Scientist: The target is a bacterial antibiotic biosynthesis monooxygenase, with this sequence: MSKTALYVRLEAKPEKAKEVEEFLKNALPLVLAESETITWYALKFTDTAFGIFDSFSSEDGRNSHLKGKVADALFAVADDLLAEQPVIIPVDLLASKIGAESEVAGAQSVNTKKYGLRFIDGL

The starting minibinder is: SEQERRIIKQAGIMVLPVLFPDLTAAEVEDLVVNDPGVKEVLSLYFRGRLGRDQFIADLRRAVAVARGQ

A model of the two together, with the target as the first chain:
């Protein structure tokens, strides 16, 4: 069964970076209540650049999360915390490993070619 | 449900300090847990029955009422 994912980029206002970090940490209890969200990672790239990577068992699960309470809380505070609106990228999860378990959704590994999933240079 | 009410309270605790930076953590918790106006606005928004702009406007009004302003 293929899994779907989201990648969310969050650019904090410099003076609000600590608040963004705390917001992401405080979202975990809301995420833990979502049975359709399989993995969820809050990410810090730089002092002001943050992100979320999460995966779902289906496209329906991903769509439900996008209309969920974490998203609602984020968009309620985005103008106060972020230098730009969140960038939300739907992603097909091609392969994964969680501890000793792994899955392949018809193809291996995240594509690192220039025209696929791109590394964020200079971060 | 009782679980949903607990999750909405957590969501309120996440959002109120950002929108009202002058509130202490204790004041935020009291509003989210005990104030009927604030609780109703949070419930409407986090149950998908209120849009974002109206949520912010209604929440500010409810907090101002609770603070006697």
């Amino acid at each position: 069964m293929s899994k779907t994912a989201l990648y969310v980029r969050l650019e904090a206002k410099p003076e609000k970076a600590k608040e963004v970090e705390e917001f992401l940490k405080n979202a975990l209890p809301l995420v833990l209540a979502e049975s359709e969200t399989i993995t969820w990672y809050a990410l810090k790239f730089t002092d002001t650049a943050f992100g979320i990577f999460d995966s779902f068992s289906s496209e329906d699960g991903r769509n439900s999360h996008l209309k969920g309470k974490v998203a609602d809380a984020l968009f309620a505070v985005a103008d106060d915390l972020l230098a730009e609106q969140p960038v939300i990228i739907p992603v097909d999860l091609l392969a994964s490993k969680i501890g000793a378990e792994s899955e392949v959704a018809g193809a291996q590994s995240v594509n690192t070619k220039k025209y696929g999933l791109r590394f964020i240079d200079g971060l | 449900s009782e679980q949903e009410r607990r999750i909405i309270k957590q969501a309120g605790i996440m959002v109120l300090p950002v929108l009202f930076p002058d509130l202490t953590a204790a004041e935020v918790e009291d509003l989210v847990v005990n104030d009927p106006g604030v609780k109703e606005v949070l419930s409407l928004y986090f149950r998908g029955r209120l849009g974002r702009d109206q949520f912010i406007a209604d929440l500010r009004r409810a907090v101002a009422v609770a603070r006697g302003q």

Colleague: However plausible they seem, the structures and binding effects here are all computed, not measured.

Scientist: What does V15L do in the binder's first helix?

Colleague: Val15 rests against the target's Ala73 and Val77. With leucine, computed binding goes down, so the start remains the working design. Leu15 touches Ala73 and Ala76, and binder Leu19 picks up Val77, but binder Gln10 and Met14 lose the target's Leu30. The longer side chain probably nudges the helix out of place.

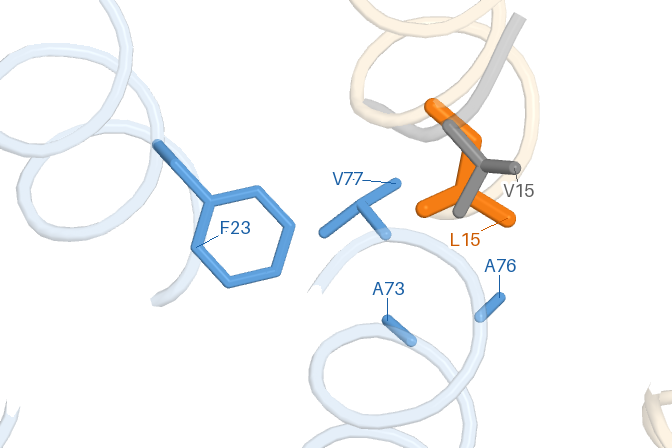
V15L beside target Phe23, Ala73, Ala76 and Val77, with the old side chain gray, the new one orange and target residues blue. Each close-up shows one of several predicted models, with close polar atoms joined by dashes; the text goes by what most predictions agree on, which may be fewer bonds.

Scientist: And M14R, next door?

Colleague: Binder Met14 lies against the target's Phe23, Asn26, Ala27 and Leu30. This candidate is far less likely to bind, by the model, and has no reliable placement on the target. The patch is largely nonpolar, so the likely cost is burying a charge without a partner.

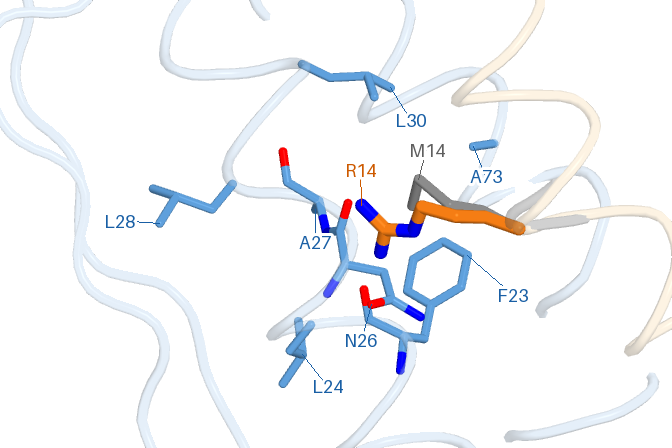
M14R overlaid on the earlier pose, with target Phe23, Leu24, Asn26, Ala27, Leu28, Leu30 and Ala73.

Scientist: What about A25D, in the binder's second helix?

Colleague: Ala25 has no consistent contact with the target. Computed binding is essentially unchanged, and the mutation is not kept. Aspartate makes no lasting contact either, so its charge presumably stays in water.

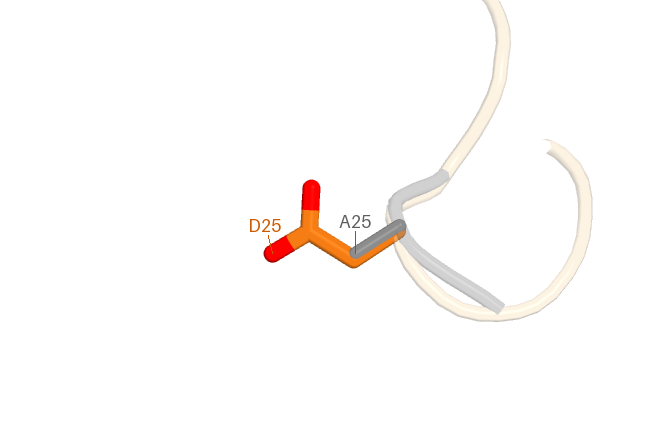
A25D, with no target residue near enough to be drawn.

Scientist: Suppose aspartate goes into the first helix, as V18D?

Colleague: Binder Val18 meets the target's Val77, Asp80 and Leu81. The modelled interface deteriorates sharply, leaving no dependable bound arrangement. Aspartate would put a charge against two hydrophobic side chains and close to another acid, and both probably hurt.

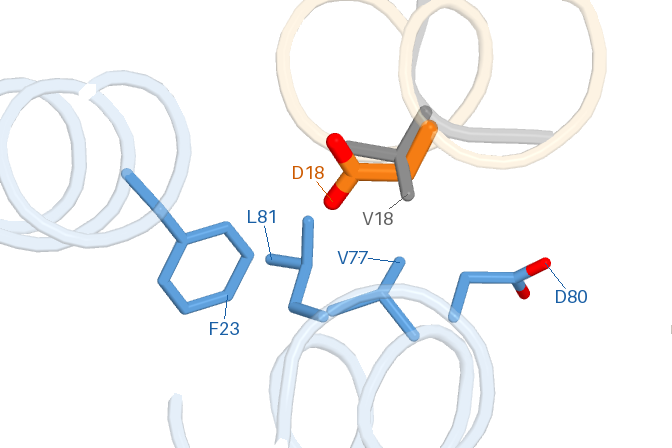
V18D overlaid on the earlier pose, with target Phe23, Val77, Asp80 and Leu81.

Scientist: How does Y45G fare?

Colleague: Tyr45, in the binder's third helix, leans on the target's Asp72 and Ala76 and hydrogen-bonds to the Asp72 backbone. The mutation is predicted to diminish binding. Glycine only grazes Asp72, and binder Arg52 loses its contact with Ala76. Giving up both the ring's surface and the hydrogen bond is the likely cause.

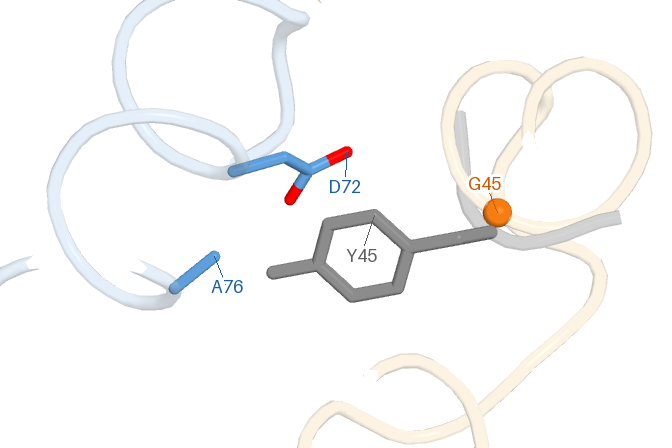
Y45G with target Asp72 and Ala76.

Scientist: Back at binder position 14, what happens with M14I?

Colleague: The methionine spans the target's Phe23, Asn26, Ala27 and Leu30. By the model, this candidate is about as likely to bind as the working design, which keeps Met14. Isoleucine retains those contacts except Ala27, while binder Ala11 gains contact with Leu30. Set beside the arginine result, this suggests that hydrophobic character matters more here than exact shape.

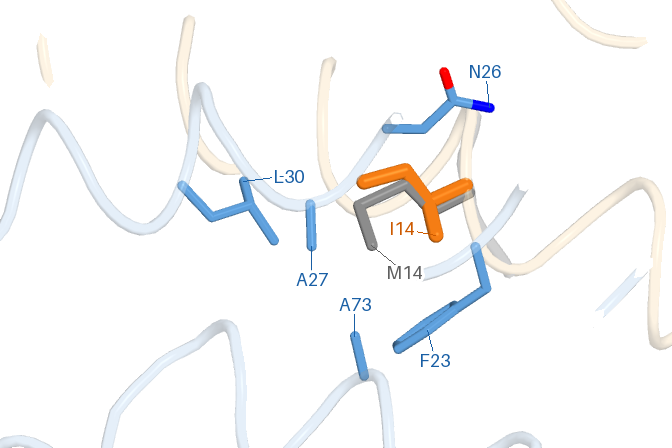
M14I with target Phe23, Asn26, Ala27, Leu30 and Ala73.

Scientist: And F55T, in the binder's fourth helix?

Colleague: Phe55 touches the target's Ala76. Computed binding goes down steeply, and the model cannot place the binder with confidence. That small contact hardly explains so large an effect. The ring may also brace the binder's own helices, which a small, polar threonine would do poorly.

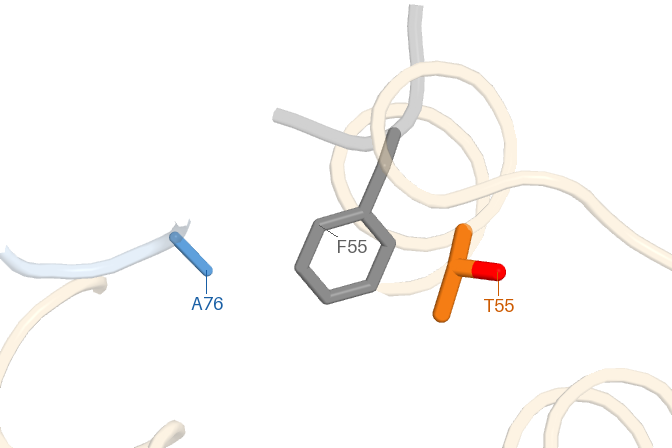
F55T with target Ala76.

Scientist: What comes of A11L?

Colleague: Ala11, in the binder's first helix, just brushes the target's Leu30. Leucine is predicted to diminish binding greatly, and no trustworthy complex emerges. Light contact need not mean spare room: alanine probably sits where the two proteins come close, and leucine would wedge them apart.

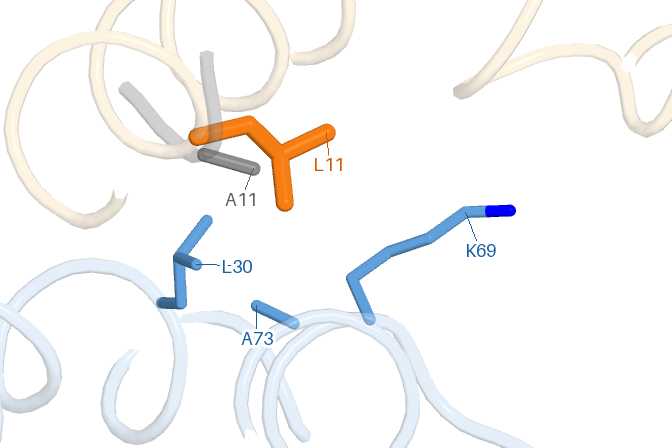
A11L with target Leu30, Lys69 and Ala73.

Scientist: What does the charge reversal K9E do?

Colleague: Binder Lys9 is also in the first helix, without a stable target contact. Computed binding goes up, and K9E enters the working design. Glu9 has no stable contact either, so the contacts do not explain the gain. It might ease repulsion from the binder's nearby Arg5 and Arg6 and steady the helix, but that is conjecture.

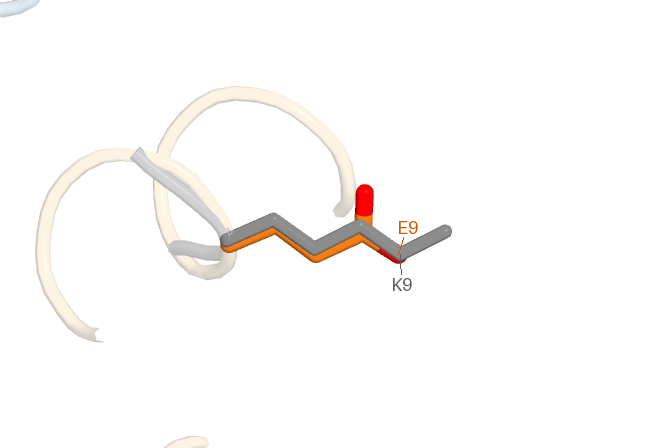
K9E, with no target residue within drawing range.

Scientist: With Glu9 in place, how about I7F?

Colleague: Ile7, in the same binder helix, sits against the target's Ala33 and Lys69. The modelled interface deteriorates, so isoleucine stays. Phenylalanine keeps both partners and adds the target's Leu30, so lost contacts are not the explanation. Perhaps the rigid ring fits awkwardly even while touching more of the target.

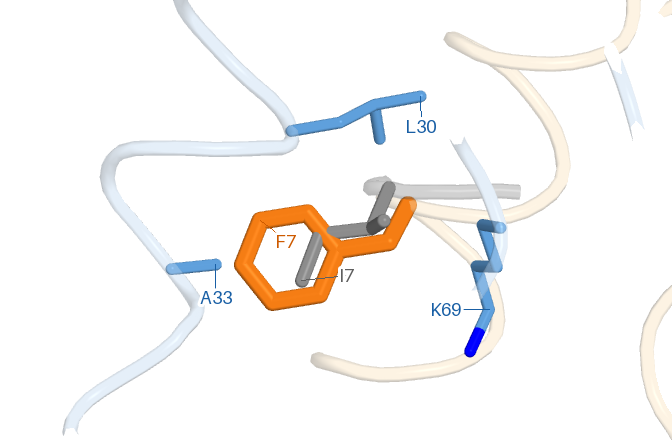
I7F with target Leu30, Ala33 and Lys69.

Scientist: And the candidate carrying A11W?

Colleague: It replaces the binder alanine that skims the target's Leu30. Binding becomes much less likely, by the model, with no convincing docked structure. As with leucine, the simplest reading is that the side chain is too large for the space.

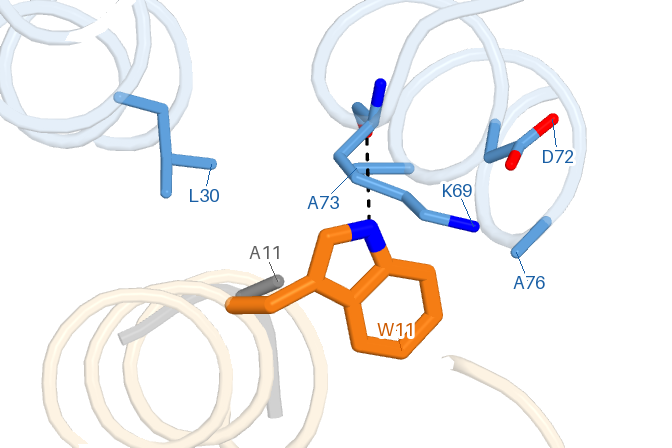
A11W with target Leu30, Lys69, Asp72, Ala73 and Ala76.

Scientist: What about R52D, in the binder's fourth helix?

Colleague: In the working design, Arg52 lies along the target's Phe75 and Ala76, hydrogen-bonds to the Phe75 backbone and forms a salt bridge with Asp79. Computed binding falls a long way with aspartate. Only a faint touch on Phe75 remains, and binder Val15 loses contact with Ala76. Aspartate seems too short to cover this surface, and its charge cannot pair with Asp79.

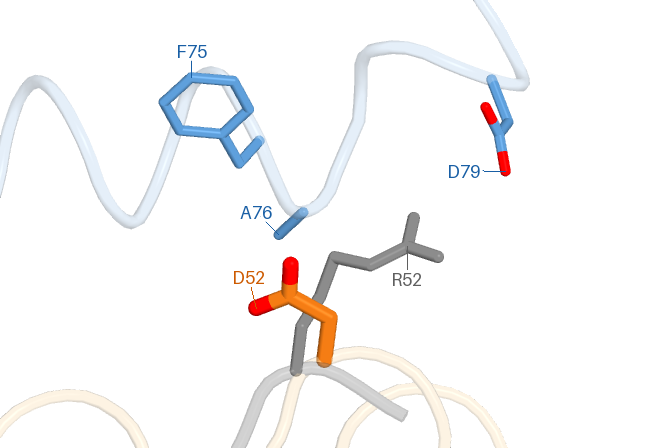
R52D with target Phe75, Ala76 and Asp79.

Scientist: How does R52E compare with the working design?

Colleague: It replaces the same arginine, with its links to the target's Phe75, Ala76 and Asp79. The modelled interface deteriorates, though less severely, and Arg52 stays. Glutamate still rests on Phe75 but brings its negative charge near Asp79. Its extra length probably preserves some packing, while neither acid replaces the hydrogen bond or salt bridge.

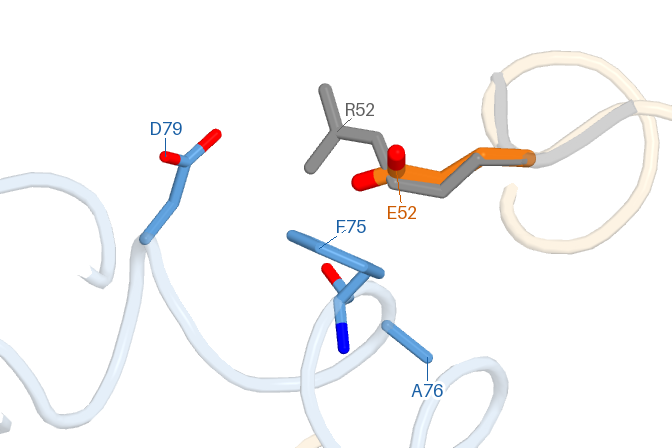
R52E with target Phe75, Ala76 and Asp79.

Scientist: What happens with V18I?

Colleague: Binder Val18 contacts the target's Val77, Asp80 and Leu81. Isoleucine is predicted to boost binding, so V18I joins K9E in the working design. Ile18 keeps the same partners, and binder Leu19 now reaches Val77, although binder Val15 loses the target's Ala76. A little more hydrocarbon plausibly fills this mostly nonpolar site better, which also fits the poor prediction for aspartate.

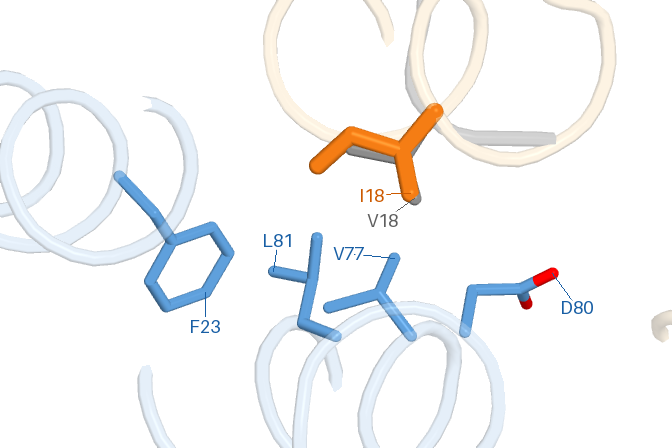
V18I with target Phe23, Val77, Asp80 and Leu81.

Scientist: And A11D on that background?

Colleague: Binder Ala11 still makes only glancing contact with the target's Leu30. Computed binding drops sharply, and the binder's position becomes uncertain. Leucine, tryptophan and aspartate differ in chemistry but are all larger than alanine, which points to crowding. Burying a charge may add to the cost here.

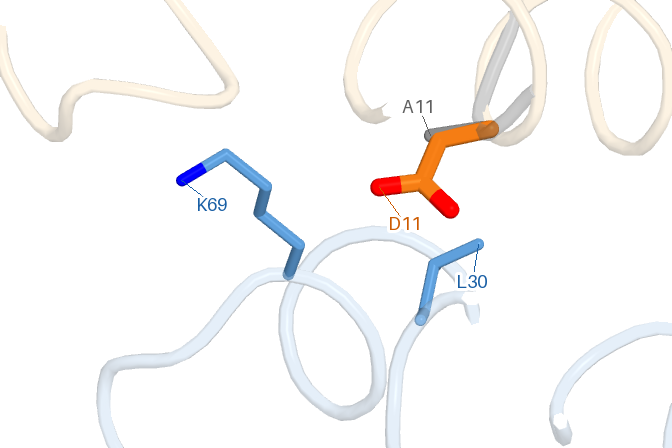
A11D overlaid on the earlier pose, with target Leu30 and Lys69.

Scientist: What does Y45I do?

Colleague: Binder Tyr45 covers the target's Asp72 and Ala76, with its hydrogen bond to the Asp72 backbone. The model finds this candidate far less likely to bind and gives it no secure placement. Like glycine, isoleucine lacks the ring and hydroxyl, and its branched shape may also fit badly. The two mutations are made on different working designs, so comparing them calls for caution.

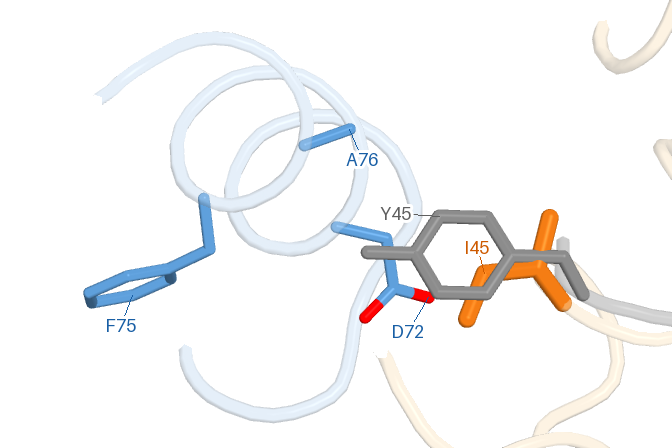
Y45I with target Asp72, Phe75 and Ala76.

Scientist: How about Q3E?

Colleague: Gln3, near the beginning of the binder's first helix, makes no persistent target contact. Computed binding holds about level, and the working design keeps glutamine. Glu3 does not engage the target either, which probably explains the tolerance.

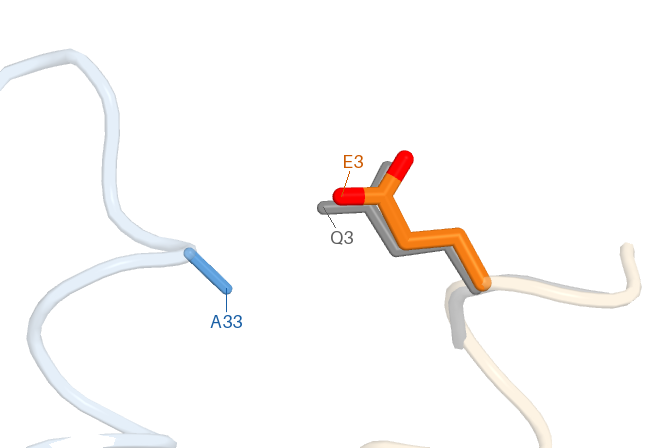
Q3E with target Ala33.

Scientist: Which design ranks best overall?

Colleague: The one carrying K9E and V18I. By the model it is far more likely to bind than the start, and its interface is predicted with confidence. Its sequence is: SEQERRIIEQAGIMVLPILFPDLTAAEVEDLVVNDPGVKEVLSLYFRGRLGRDQFIADLRRAVAVARGQ

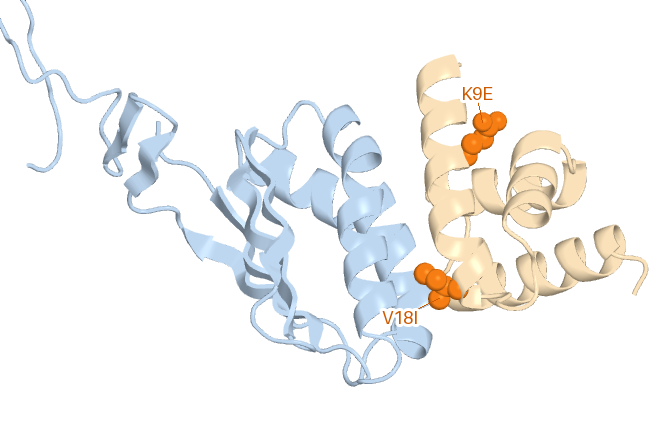
The whole final complex, with the target pale blue, the binder pale orange and the side chains changed by K9E and V18I as orange spheres.

Scientist: So what does this target want from a binder?

Colleague: The predictions favor a closely fitted hydrophobic face on the binder's first helix. That means methionine or isoleucine at 14 against the target's Phe23 and Leu30, and isoleucine at 18 against its Val77 and Leu81. Size matters nearby: isoleucine ranks above phenylalanine at 7, valine above leucine at 15, and alanine far above every replacement tried at 11.

From the other binder helices, they favor the aromatic Tyr45 and Phe55 around the target's Ala76, and a long, positive Arg52 facing its Asp79. Binder Glu9 is favored too, apparently indirectly. The final model also has binder Glu4 forming a salt bridge with the target's Lys69, binder Ile8 and Phe46 touching that lysine, and binder Gln10 hydrogen-bonding to the target's Asn26 backbone, though no candidate tests those positions.

The changes to avoid, by the predictions, are charge at binder positions 14 and 18, extra bulk at 7, 11 and 15, an acid at 52, and loss of the rings at 45 and 55.